# Antibody Fv design against a bacterial DUF6924 domain-containing protein

The starting design was an antibody Fv, modelled with its heavy- and light-chain loops spread across a patch of loops and short helices on a bacterial DUF6924 domain-containing protein. Every structure and outcome here was computed, and no binding was measured.

Target sequence: MKNISEMEESTVLRTDFSDESVWRMVCALIEEPVGDFQANVTFVSDSALEEITVEEIVEHAKKDVGFVFIVDTITISHEEHPILVVDLWEEPGRTFRVIPSEMWGVENNLSIANMFFWEFAESADDDGIYRGFDD

Starting design: VH: QVQLVQSGAEVKKPGASVKVSCETSGYTFTRYGISWVRQAPGHGLEWMGWIVPSSGRANYAQKLQGRVTMTTDTSTSTAYMELRSLRSDDTAVYYCARPPSALDSSEYWGQGTLVTVSS VL: DIQMTQSPSSVSASVGDRVTITCRASQGIRNSLAWFQHKPGKAPKLLIYAASNLASGVPSRFSGSGSGTDFTLTISSLQPEDFATYYCQQMYRRRGTFGQGTRLEIK

Modelled complex:
Amino acid sequence: MKNISEMEESTVLRTDFSDESVWRMVCALIEEPVGDFQANVTFVSDSALEEITVEEIVEHAKKDVGFVFIVDTITISHEEHPILVVDLWEEPGRTFRVIPSEMWGVENNLSIANMFFWEFAESADDDGIYRGFDD
Amino acid sequence: QVQLVQSGAEVKKPGASVKVSCETSGYTFTRYGISWVRQAPGHGLEWMGWIVPSSGRANYAQKLQGRVTMTTDTSTSTAYMELRSLRSDDTAVYYCARPPSALDSSEYWGQGTLVTVSS
Amino acid sequence: DIQMTQSPSSVSASVGDRVTITCRASQGIRNSLAWFQHKPGKAPKLLIYAASNLASGVPSRFSGSGSGTDFTLTISSLQPEDFATYYCQQMYRRRGTFGQGTRLEIK
């Protein structure tokens, strides 16, 4: 998994290649600013990573990468396009999902060590999707 | 009340090791990282590293890499910092600290532990 | 490691004065910048986190600004209890570095 071993923090990995137009729409939603804020991410669309598992990412990621985002089959097909967030630091392999409009808060606060992964994961709704702290 | 209580002062010879403890109370230990910071006489604050109790993952300052080990004991809610191959310029007050979160924007510090390294 | 350079090294000012302290990072750190107050014989006290957010219990005369590489701590009206040494600290990507400190003396 050469690309995973070179992955930087705040990367959005594409693991479903079934719909290019939805992928591009999801990327645009992720980049859309919310007021003065936006997610600072790098998109990786490499078909060699199709169907890569969370366990494989945890095994091969560099030690200094604290988290990663995944656009997978659920993201593509679900009407809210919830993005998978994977912890690589506190509890490697722990996950939750985030809607694109709230991704800036997750990315910004994790990248600067302002919040912990569990704060977001435990604020997700009953369906495992984080939609903001106070909606 | 959140408290961080450190072990007492130590006097060491060059080449020895020191292990400073930081016993925490008043919050869920596994939810927050613990940072270690030192200040040598006449110098500013120096970040040594931090550890996350849930995974045992730690980052260390580059200049201390290879000489420092940070560990935790979740059964006693205690963090430890061990510095090996001590030199006279390791004489300092050593602090542990718990960082803030979105729910608690306060940072809490231990009282400090003086480590003196002299021949 | 990212280096943090503070300016000035020391400053003397009177009660009621406005004081500005700056901090420069050797590379971009977004807003991953905290300010600390440190008095002799006491543990450091967090003042500002994420460049501009006031920590719990800190008086509103303290403020922070900046992003990227250049950051500023401002004390709008000095009080006698504000004499201390002030430090910036970055924690970008979970690795910390302190600036060398700025000693504030009140005339």
């Amino acid at each position: 998994m050469k690309n995973i071993s070179e992955m930087e923090e705040s990367t959005v990995l594409r693991t479903d290649f079934s719909d290019e137009s939805v992928w591009r729409m999801v990327c645009a939603l992720i980049e859309e600013p919310v007021g003065d804020f936006q997610a600072n991410v790098t998109f990786v669309s490499d078909s060699a990573l199709e169907e890569i598992t969370v366990e494989e990412i945890v095994e091969h990621a560099k030690k200094d990468v604290g988290f990663v985002f995944i656009v997978d089959t659920i993201t593509i097909s679900h009407e809210e396009h919830p993005i998978l967030v994977v912890d690589l630091w506190e509890e490697p392999g722990r996950t939750f999902r985030v809607i694109p409009s709230e991704m800036w808060g997750v990315e910004n606060n994790l990248s600067i060590a302002n919040m912990f992964f569990w704060e977001f994961a435990e604020s997700a709704d009953d369906d495992g999707i984080y939609r903001g702290f106070d909606d | 009340q959140v408290q961080l209580v450190q072990s007492g002062a130590e006097v060491k010879k060059p080449g020895a090791s020191v292990k400073v403890s930081c016993e925490t109370s008043g919050y869920t230990f596994t939810r927050y990282g613990i940072s270690w910071v030192r200040q040598a006489p006449g110098h500013g604050l120096e970040w040594m590293g931090w550890i996350v109790p849930s995974s045992g993952r730690a980052n260390y300052a580059q200049k201390l890499q290879g000489r420092v080990t940070m560990t935790t004991d979740t059964s006693t809610s205690t963090a430890y910092m061990e510095l090996r191959s001590l030199r006279s310029d390791d004489t300092a007050v050593y602090y542990c600290a718990r960082p803030p979160s979105a729910l608690d924007s306060s940072e809490y510090w231990g009282q400090g532990t003086l480590v003196t390294v002299s021949s | 490691d990212i280096q943090m350079t503070q300016s000035p090294s020391s400053v003397s000012a009177s009660v009621g004065d406005r004081v500005t302290i700056t901090c420069r990072a050797s590379q971009g750190i977004r807003n991953s910048l905290a300010w600390f107050q440190h008095k002799p014989g006491k543990a450091p006290k967090l003042l500002i986190y994420a460049a501009s957010n006031l920590a719990s219990g800190v008086p509103s005369r303290f403020s922070g600004s900046g992003s990227g590489t250049d950051f500023t701590l401002t004390i709008s009206s000095l009080q006698p209890e504000d004499f201390a040494t002030y430090y910036c600290q970055q924690m970008y990507r979970r690795r910390g570095t302190f600036g060398q400190g700025t000693r504030l003396e009140i005339k």

Binder residues carry H: (heavy) or L: (light), target residues have no prefix, and numbering runs sequentially along each chain. CDR-H2 gathered around Trp89 and Glu90, while CDR-H1 and CDR-H3 covered the stretch from Met115 to Glu122. The light chain lay against Ser111, Ile112 and Asn114, with arginines reaching Glu8, Glu9 and Glu107. Each trial was built on and compared with the reference, the best design up to that point.

Trial 1. The swaps H:Arg31→Ile, H:Tyr32→Arg and L:Arg30→His were predicted to impair binding severely. The variant could not be placed reliably, so its contacts were unknown. In the reference, H:Arg31 had lain against Trp118 and paired with Glu122, H:Tyr32 had rested on Phe116, and L:Arg30 had paired with Glu107. Removing two salt bridges and an aromatic contact together probably cost too much.

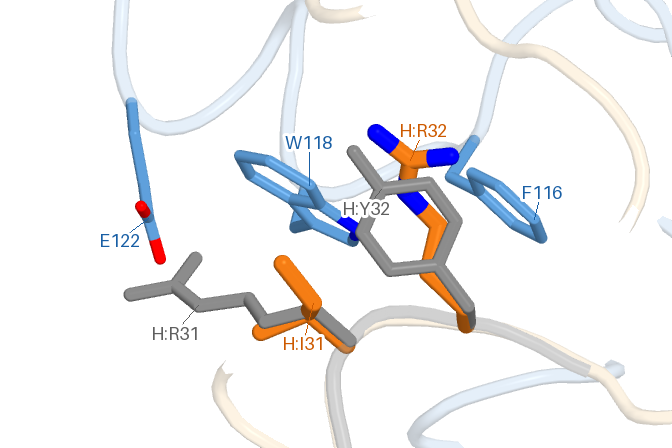
H:Arg31→Ile and H:Tyr32→Arg near Phe116, Trp118 and Glu122, overlaid on the reference pose, with old side chains gray, new ones orange and target residues blue. Here and below, any dashes link polar atoms that lie close in one sampled model; the text counts only contacts that most of the models share.

Trial 2. With H:Ala102→Gly, H:Leu103→Lys and L:Arg30→Asn, computed binding went up. In CDR-H3, H:Gly102 kept the backbone hydrogen bond to Glu119 but lost alanine's contact with Met115. Leucine had only grazed Glu119, whereas H:Lys103 made a backbone hydrogen bond to it and lay against Trp118. L:Asn30 gave up arginine's bonds to Glu107 and Ser111, and L:Met91 gained contact with Ala113. Lysine's long, positive side chain plausibly suited an aromatic ring beside acidic residues, though no swap was tested alone. This became the reference.

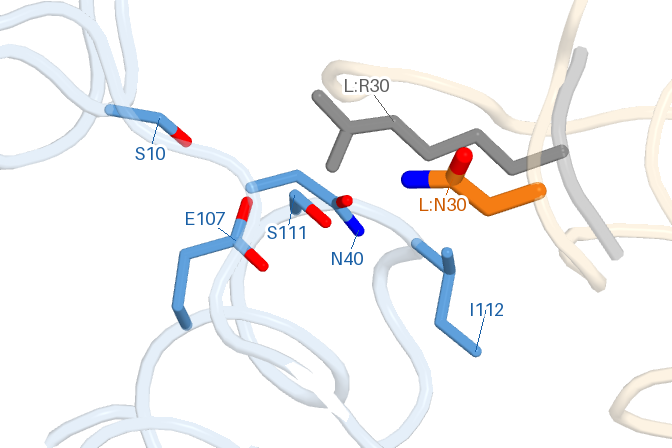
L:Arg30→Asn beside Asn40, Glu107, Ser111 and Ile112.

Trial 3. H:Pro100→Glu with L:Asn30→Asp left computed binding about level, and the reference stayed. Before and after, H:100 only brushed Asn114 and Phe116, and L:30 only brushed Asn40, Ser111 and Ile112. Both probably sat too loosely for added negative charge to matter much. Elsewhere, H:Lys103 gained contact with Glu119 and L:Arg93 formed a salt bridge with Glu9.

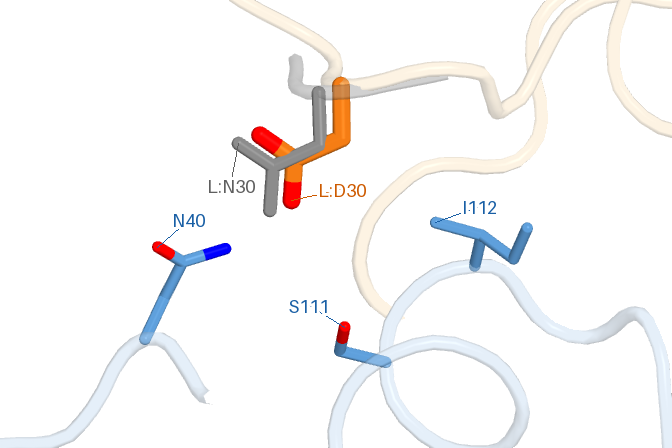
L:Asn30→Asp beside Asn40, Ser111 and Ile112.

Trial 4. L:Arg93→Asn, in CDR-L3, gave a poorer predicted binder and was dropped. Like arginine, asparagine rested on Glu9 and bonded backbone to backbone with Ser111, so the contacts did not explain the decline. Losing a positive charge near Glu8 and Glu9 may have weakened longer-range attraction.

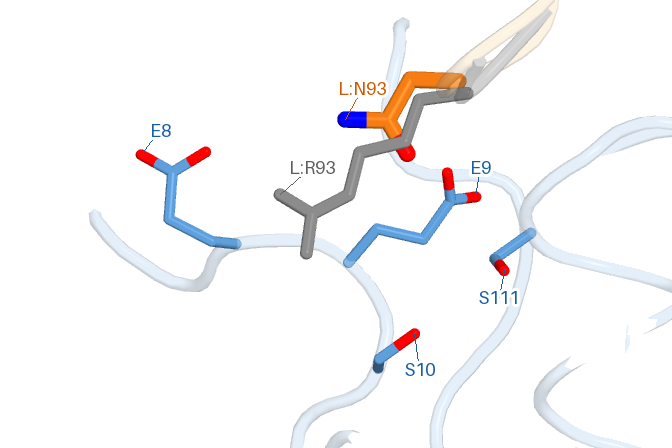
L:Arg93→Asn near Glu8, Glu9, Ser10 and Ser111.

Trial 5. The pair H:Gly33→Ala and L:Met91→Gln ranked worse and was not kept. H:Ala33, like glycine, hardly reached Phe116. L:Met91 had sat against Ala113, but the more polar glutamine only skimmed it and Ile112. H:Trp50 also lost contact with Phe116, and H:Arg57 its hydrogen bond to the Lys63 backbone. Looser nonpolar packing was a plausible cause.

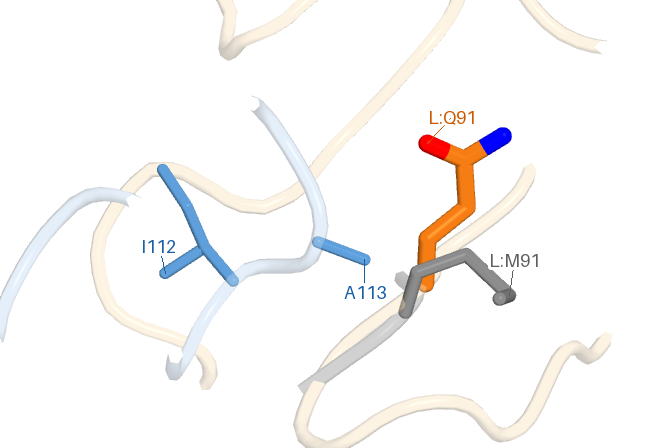
L:Met91→Gln next to Ile112 and Ala113.

Trial 6. H:Gly33→Pro and H:Ser106→Asn together were predicted to be advantageous. The proline ring in CDR-H1 settled against Phe116, which glycine had scarcely reached, while H:106 had no lasting target contact in either form. The contacts of H:Trp50 with Phe116 and L:Met91 with Ala113 were lost. Proline, being rigid and well suited to aromatic faces, was the likelier contributor, but it was not isolated. Both swaps entered the reference.

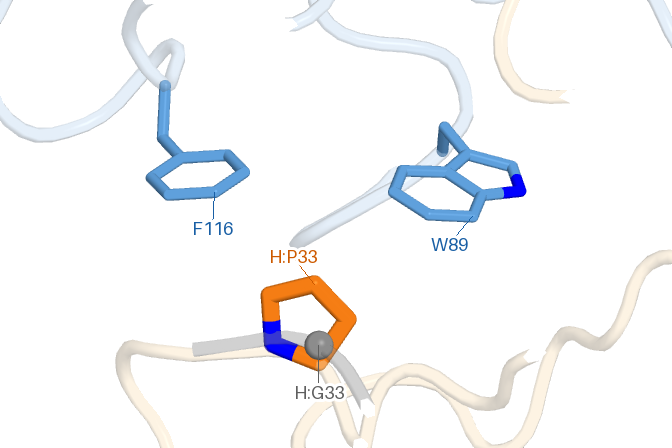
H:Gly33→Pro near Trp89 and Phe116.

Trial 7. H:Val52→Pro, in CDR-H2, was predicted to improve binding and was carried forward. Valine had touched Trp89 and Glu90, while proline touched only Trp89. H:Pro33 now reached Trp89 too, and H:Arg57 traded its packing on that residue for a backbone hydrogen bond to it and contact with Pro92. H:Ser54 lost its bond to the Glu90 backbone. Proline seemed to shape the loop for a better fit around the tryptophan.

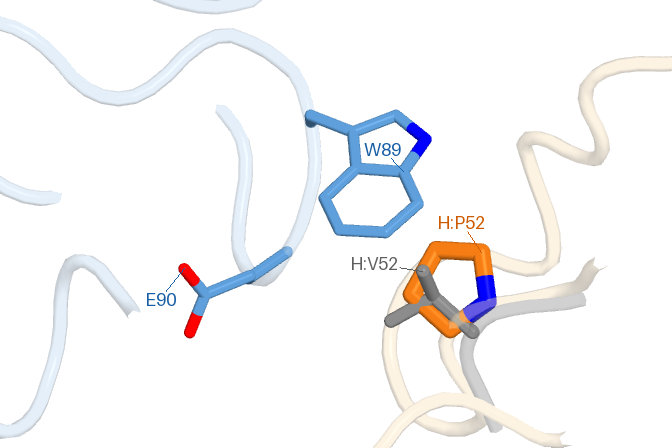
H:Val52→Pro beside Trp89 and Glu90.

Trial 8. Computed binding went down with H:Pro52→Ile, so proline stayed. Isoleucine touched both Trp89 and Glu90, as valine had, and the earlier arrangement of H:Ser54 and H:Arg57 returned. H:Asn59 also lost a hydrogen bond to Trp89. This suggested that loop shape mattered more here than hydrophobic bulk.

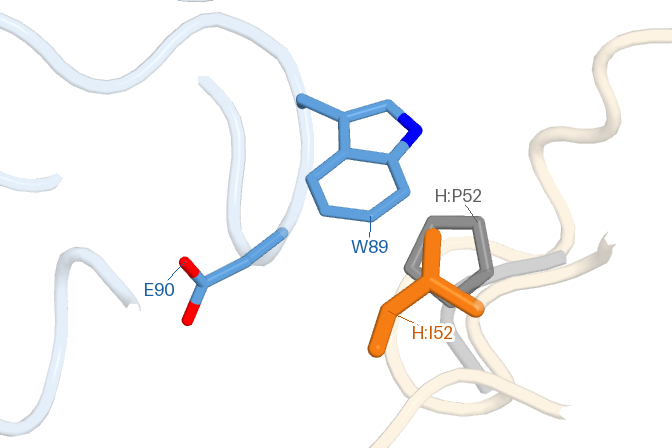
H:Pro52→Ile beside Trp89 and Glu90.

Trial 9. L:Tyr92→Gly, L:Arg93→Gln and L:Arg94→Met were predicted to be damaging and were discarded. Glycine lost tyrosine's packing on Ser111 and Ile112, and glutamine lost the backbone bond to Ser111 and hardly met Glu9. Methionine lay against Asp64, Gly66 and Trp89, but could not replace arginine's salt bridge to Glu9 or hydrogen bond to the Asp64 backbone. L:Ser32 also lost its bond to Ile112. Greasy contact apparently did not make up for these combined losses.

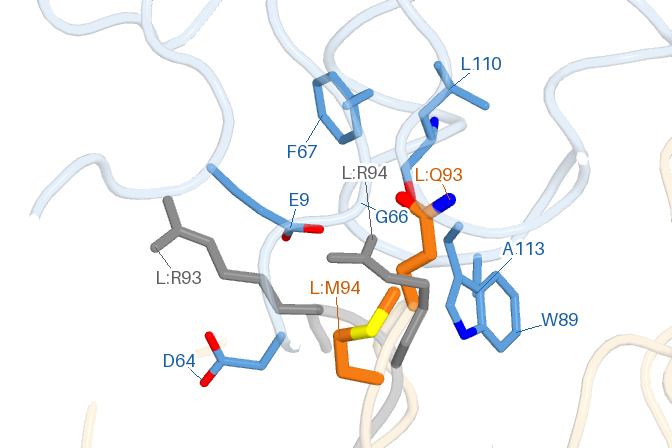
L:Arg94→Met and L:Arg93→Gln with Glu9, Asp64, Gly66 and Trp89.

Trial 10. Combining H:Ser54→Tyr with L:Arg94→Leu made a far poorer predicted binder, and the reference was unchanged. No dependable pose emerged. Leucine could not supply L:Arg94's polar bonds to Glu9 and Asp64, and tyrosine added bulk where serine had just skirted Glu90 and Glu91. Either swap could have been responsible.

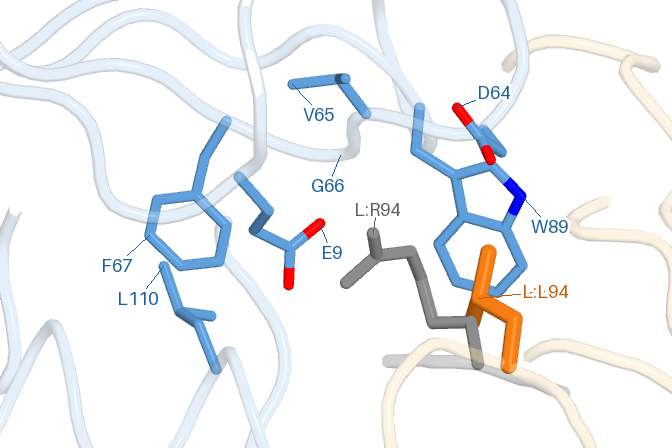
L:Arg94→Leu near Glu9, Asp64 and Trp89, overlaid on the reference pose.

Trial 11. H:Ser55→Ile with L:Tyr92→Trp ranked much worse and was set aside. H:Ser55 had hydrogen-bonded to the backbones of Trp89 and Glu90 and rested on Pro92. Isoleucine, with no hydroxyl, made neither bond and only grazed Pro92, and H:Asn59 lost its bond to Trp89. L:Trp92 kept tyrosine's contacts with Ser111 and Ile112, so the heavy-chain swap was the likelier cause.

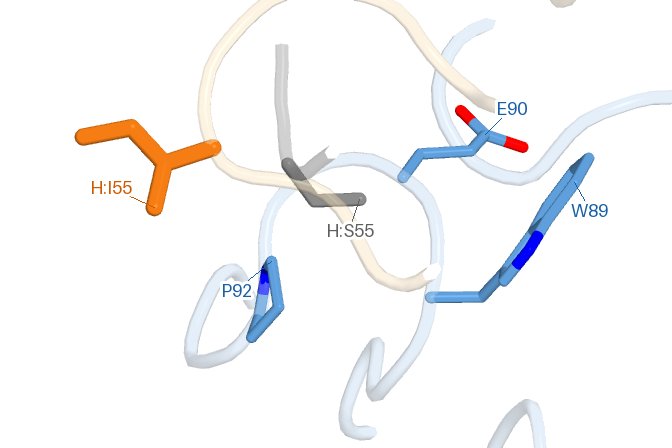
H:Ser55→Ile near Trp89, Glu90 and Pro92.

Trial 12. H:Arg31→Lys was predicted to be tolerated, with no clear gain, and arginine was retained. Lysine preserved the packing and backbone hydrogen bond at Trp118 and the salt bridge to Glu122. Either long, positive side chain appeared to serve.

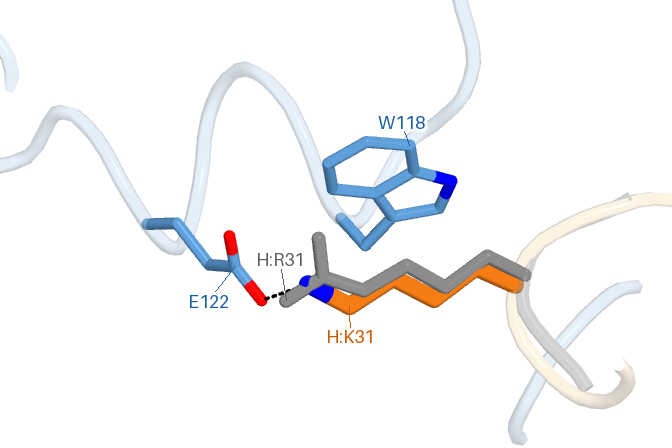
H:Arg31→Lys beside Trp118 and Glu122.

Trial 13. Computed binding fell sharply with H:Ser55→Pro and L:Ser32→Lys, and neither was kept. Proline, lacking both a hydroxyl and a backbone NH, lost the bonds to Trp89 and Glu90. In CDR-L1, lysine still touched Ile112 but lost serine's hydrogen bond to its backbone. H:Asn59, L:Tyr92 and L:Arg93 also shed contacts. Both sites probably needed a small polar residue to approach the target backbone.

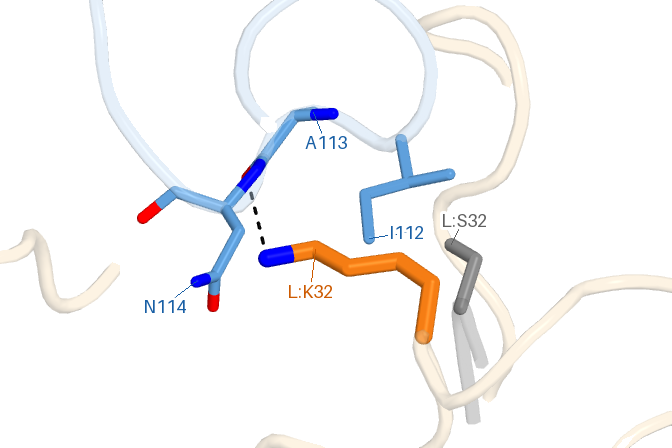
L:Ser32→Lys near Ile112, Ala113 and Asn114.

Trial 14. H:Pro52→Ser with H:Glu107→Pro was predicted to impair binding greatly, so the reference held. Serine still touched Trp89, but H:Arg57 and H:Asn59 lost their hydrogen bonds to it, as with isoleucine, and H:Trp50 lost contact with Ala113. H:107 made no stable target contact either way, though proline there may have distorted the base of CDR-H3.

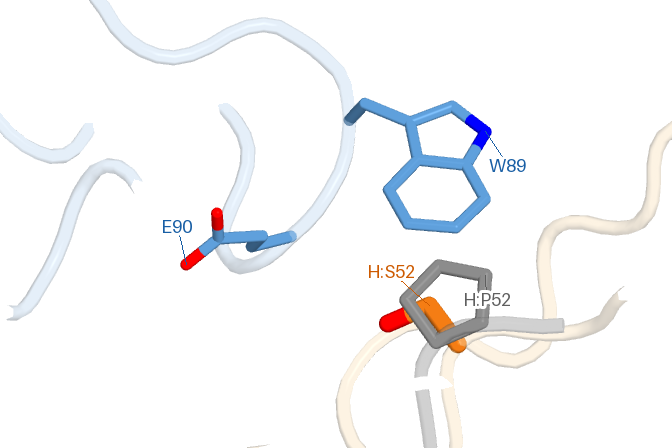
H:Pro52→Ser beside Trp89 and Glu90.

Trial 15. L:Ala50→Ser, in CDR-L2, ranked about the same and was not adopted. Serine hydrogen-bonded to Asn114, which alanine had only brushed. The new bond may simply have replaced one to water.

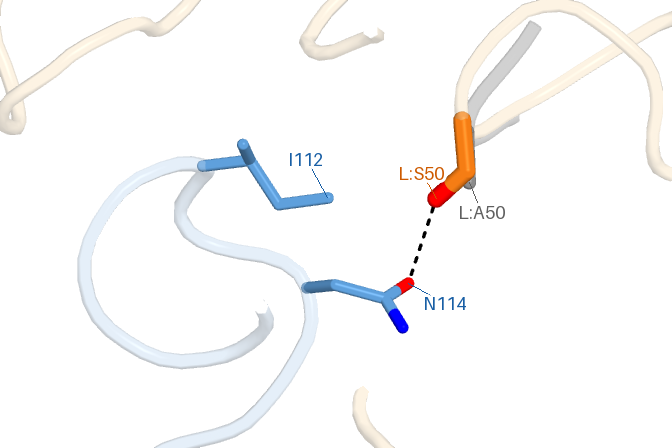
L:Ala50→Ser near Ile112 and Asn114.

The best design came from trial 7 and was a far better predicted binder than the start, with a confidently modelled interface. It carried H:Gly33→Pro, H:Val52→Pro, H:Ala102→Gly, H:Leu103→Lys, H:Ser106→Asn and L:Arg30→Asn.

Final design: VH: QVQLVQSGAEVKKPGASVKVSCETSGYTFTRYPISWVRQAPGHGLEWMGWIPPSSGRANYAQKLQGRVTMTTDTSTSTAYMELRSLRSDDTAVYYCARPPSGKDSNEYWGQGTLVTVSS VL: DIQMTQSPSSVSASVGDRVTITCRASQGINNSLAWFQHKPGKAPKLLIYAASNLASGVPSRFSGSGSGTDFTLTISSLQPEDFATYYCQQMYRRRGTFGQGTRLEIK

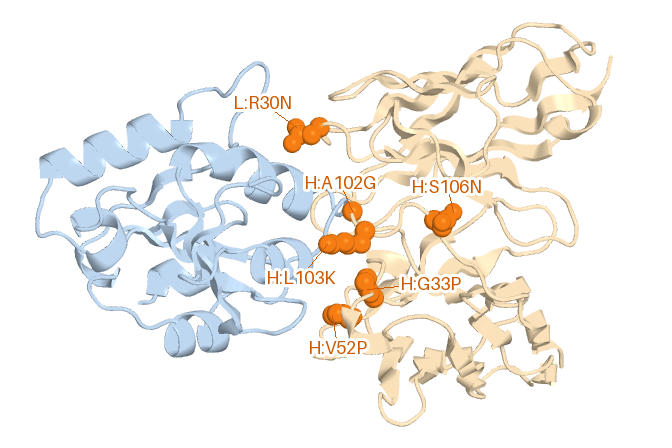
The final complex, with the target pale blue, the binder pale orange and side chains that differ from the start as orange spheres.

The predictions favored rings against the target's aromatic residues: H:Pro33, H:Trp50 and H:Pro52 around Trp89, with the first two and H:Tyr32 covering Phe116. They favored long, positive side chains near its acidic patches: arginine or lysine at H:31 and lysine at H:103 by Trp118, Glu119 and Glu122, and arginines at L:93 and L:94 by Glu9. Serines at H:55 and L:32 suited the exposed backbone of Trp89, Glu90 and Ile112, with an aromatic residue at L:92 against Ser111 and Ile112. H:100, L:30 and L:50 appeared more permissive. The predictions argued against replacing H:Pro52 or neutralizing L:Arg93 and, on evidence from combined swaps only, against removing the charge at H:31 or L:94 or giving up either serine.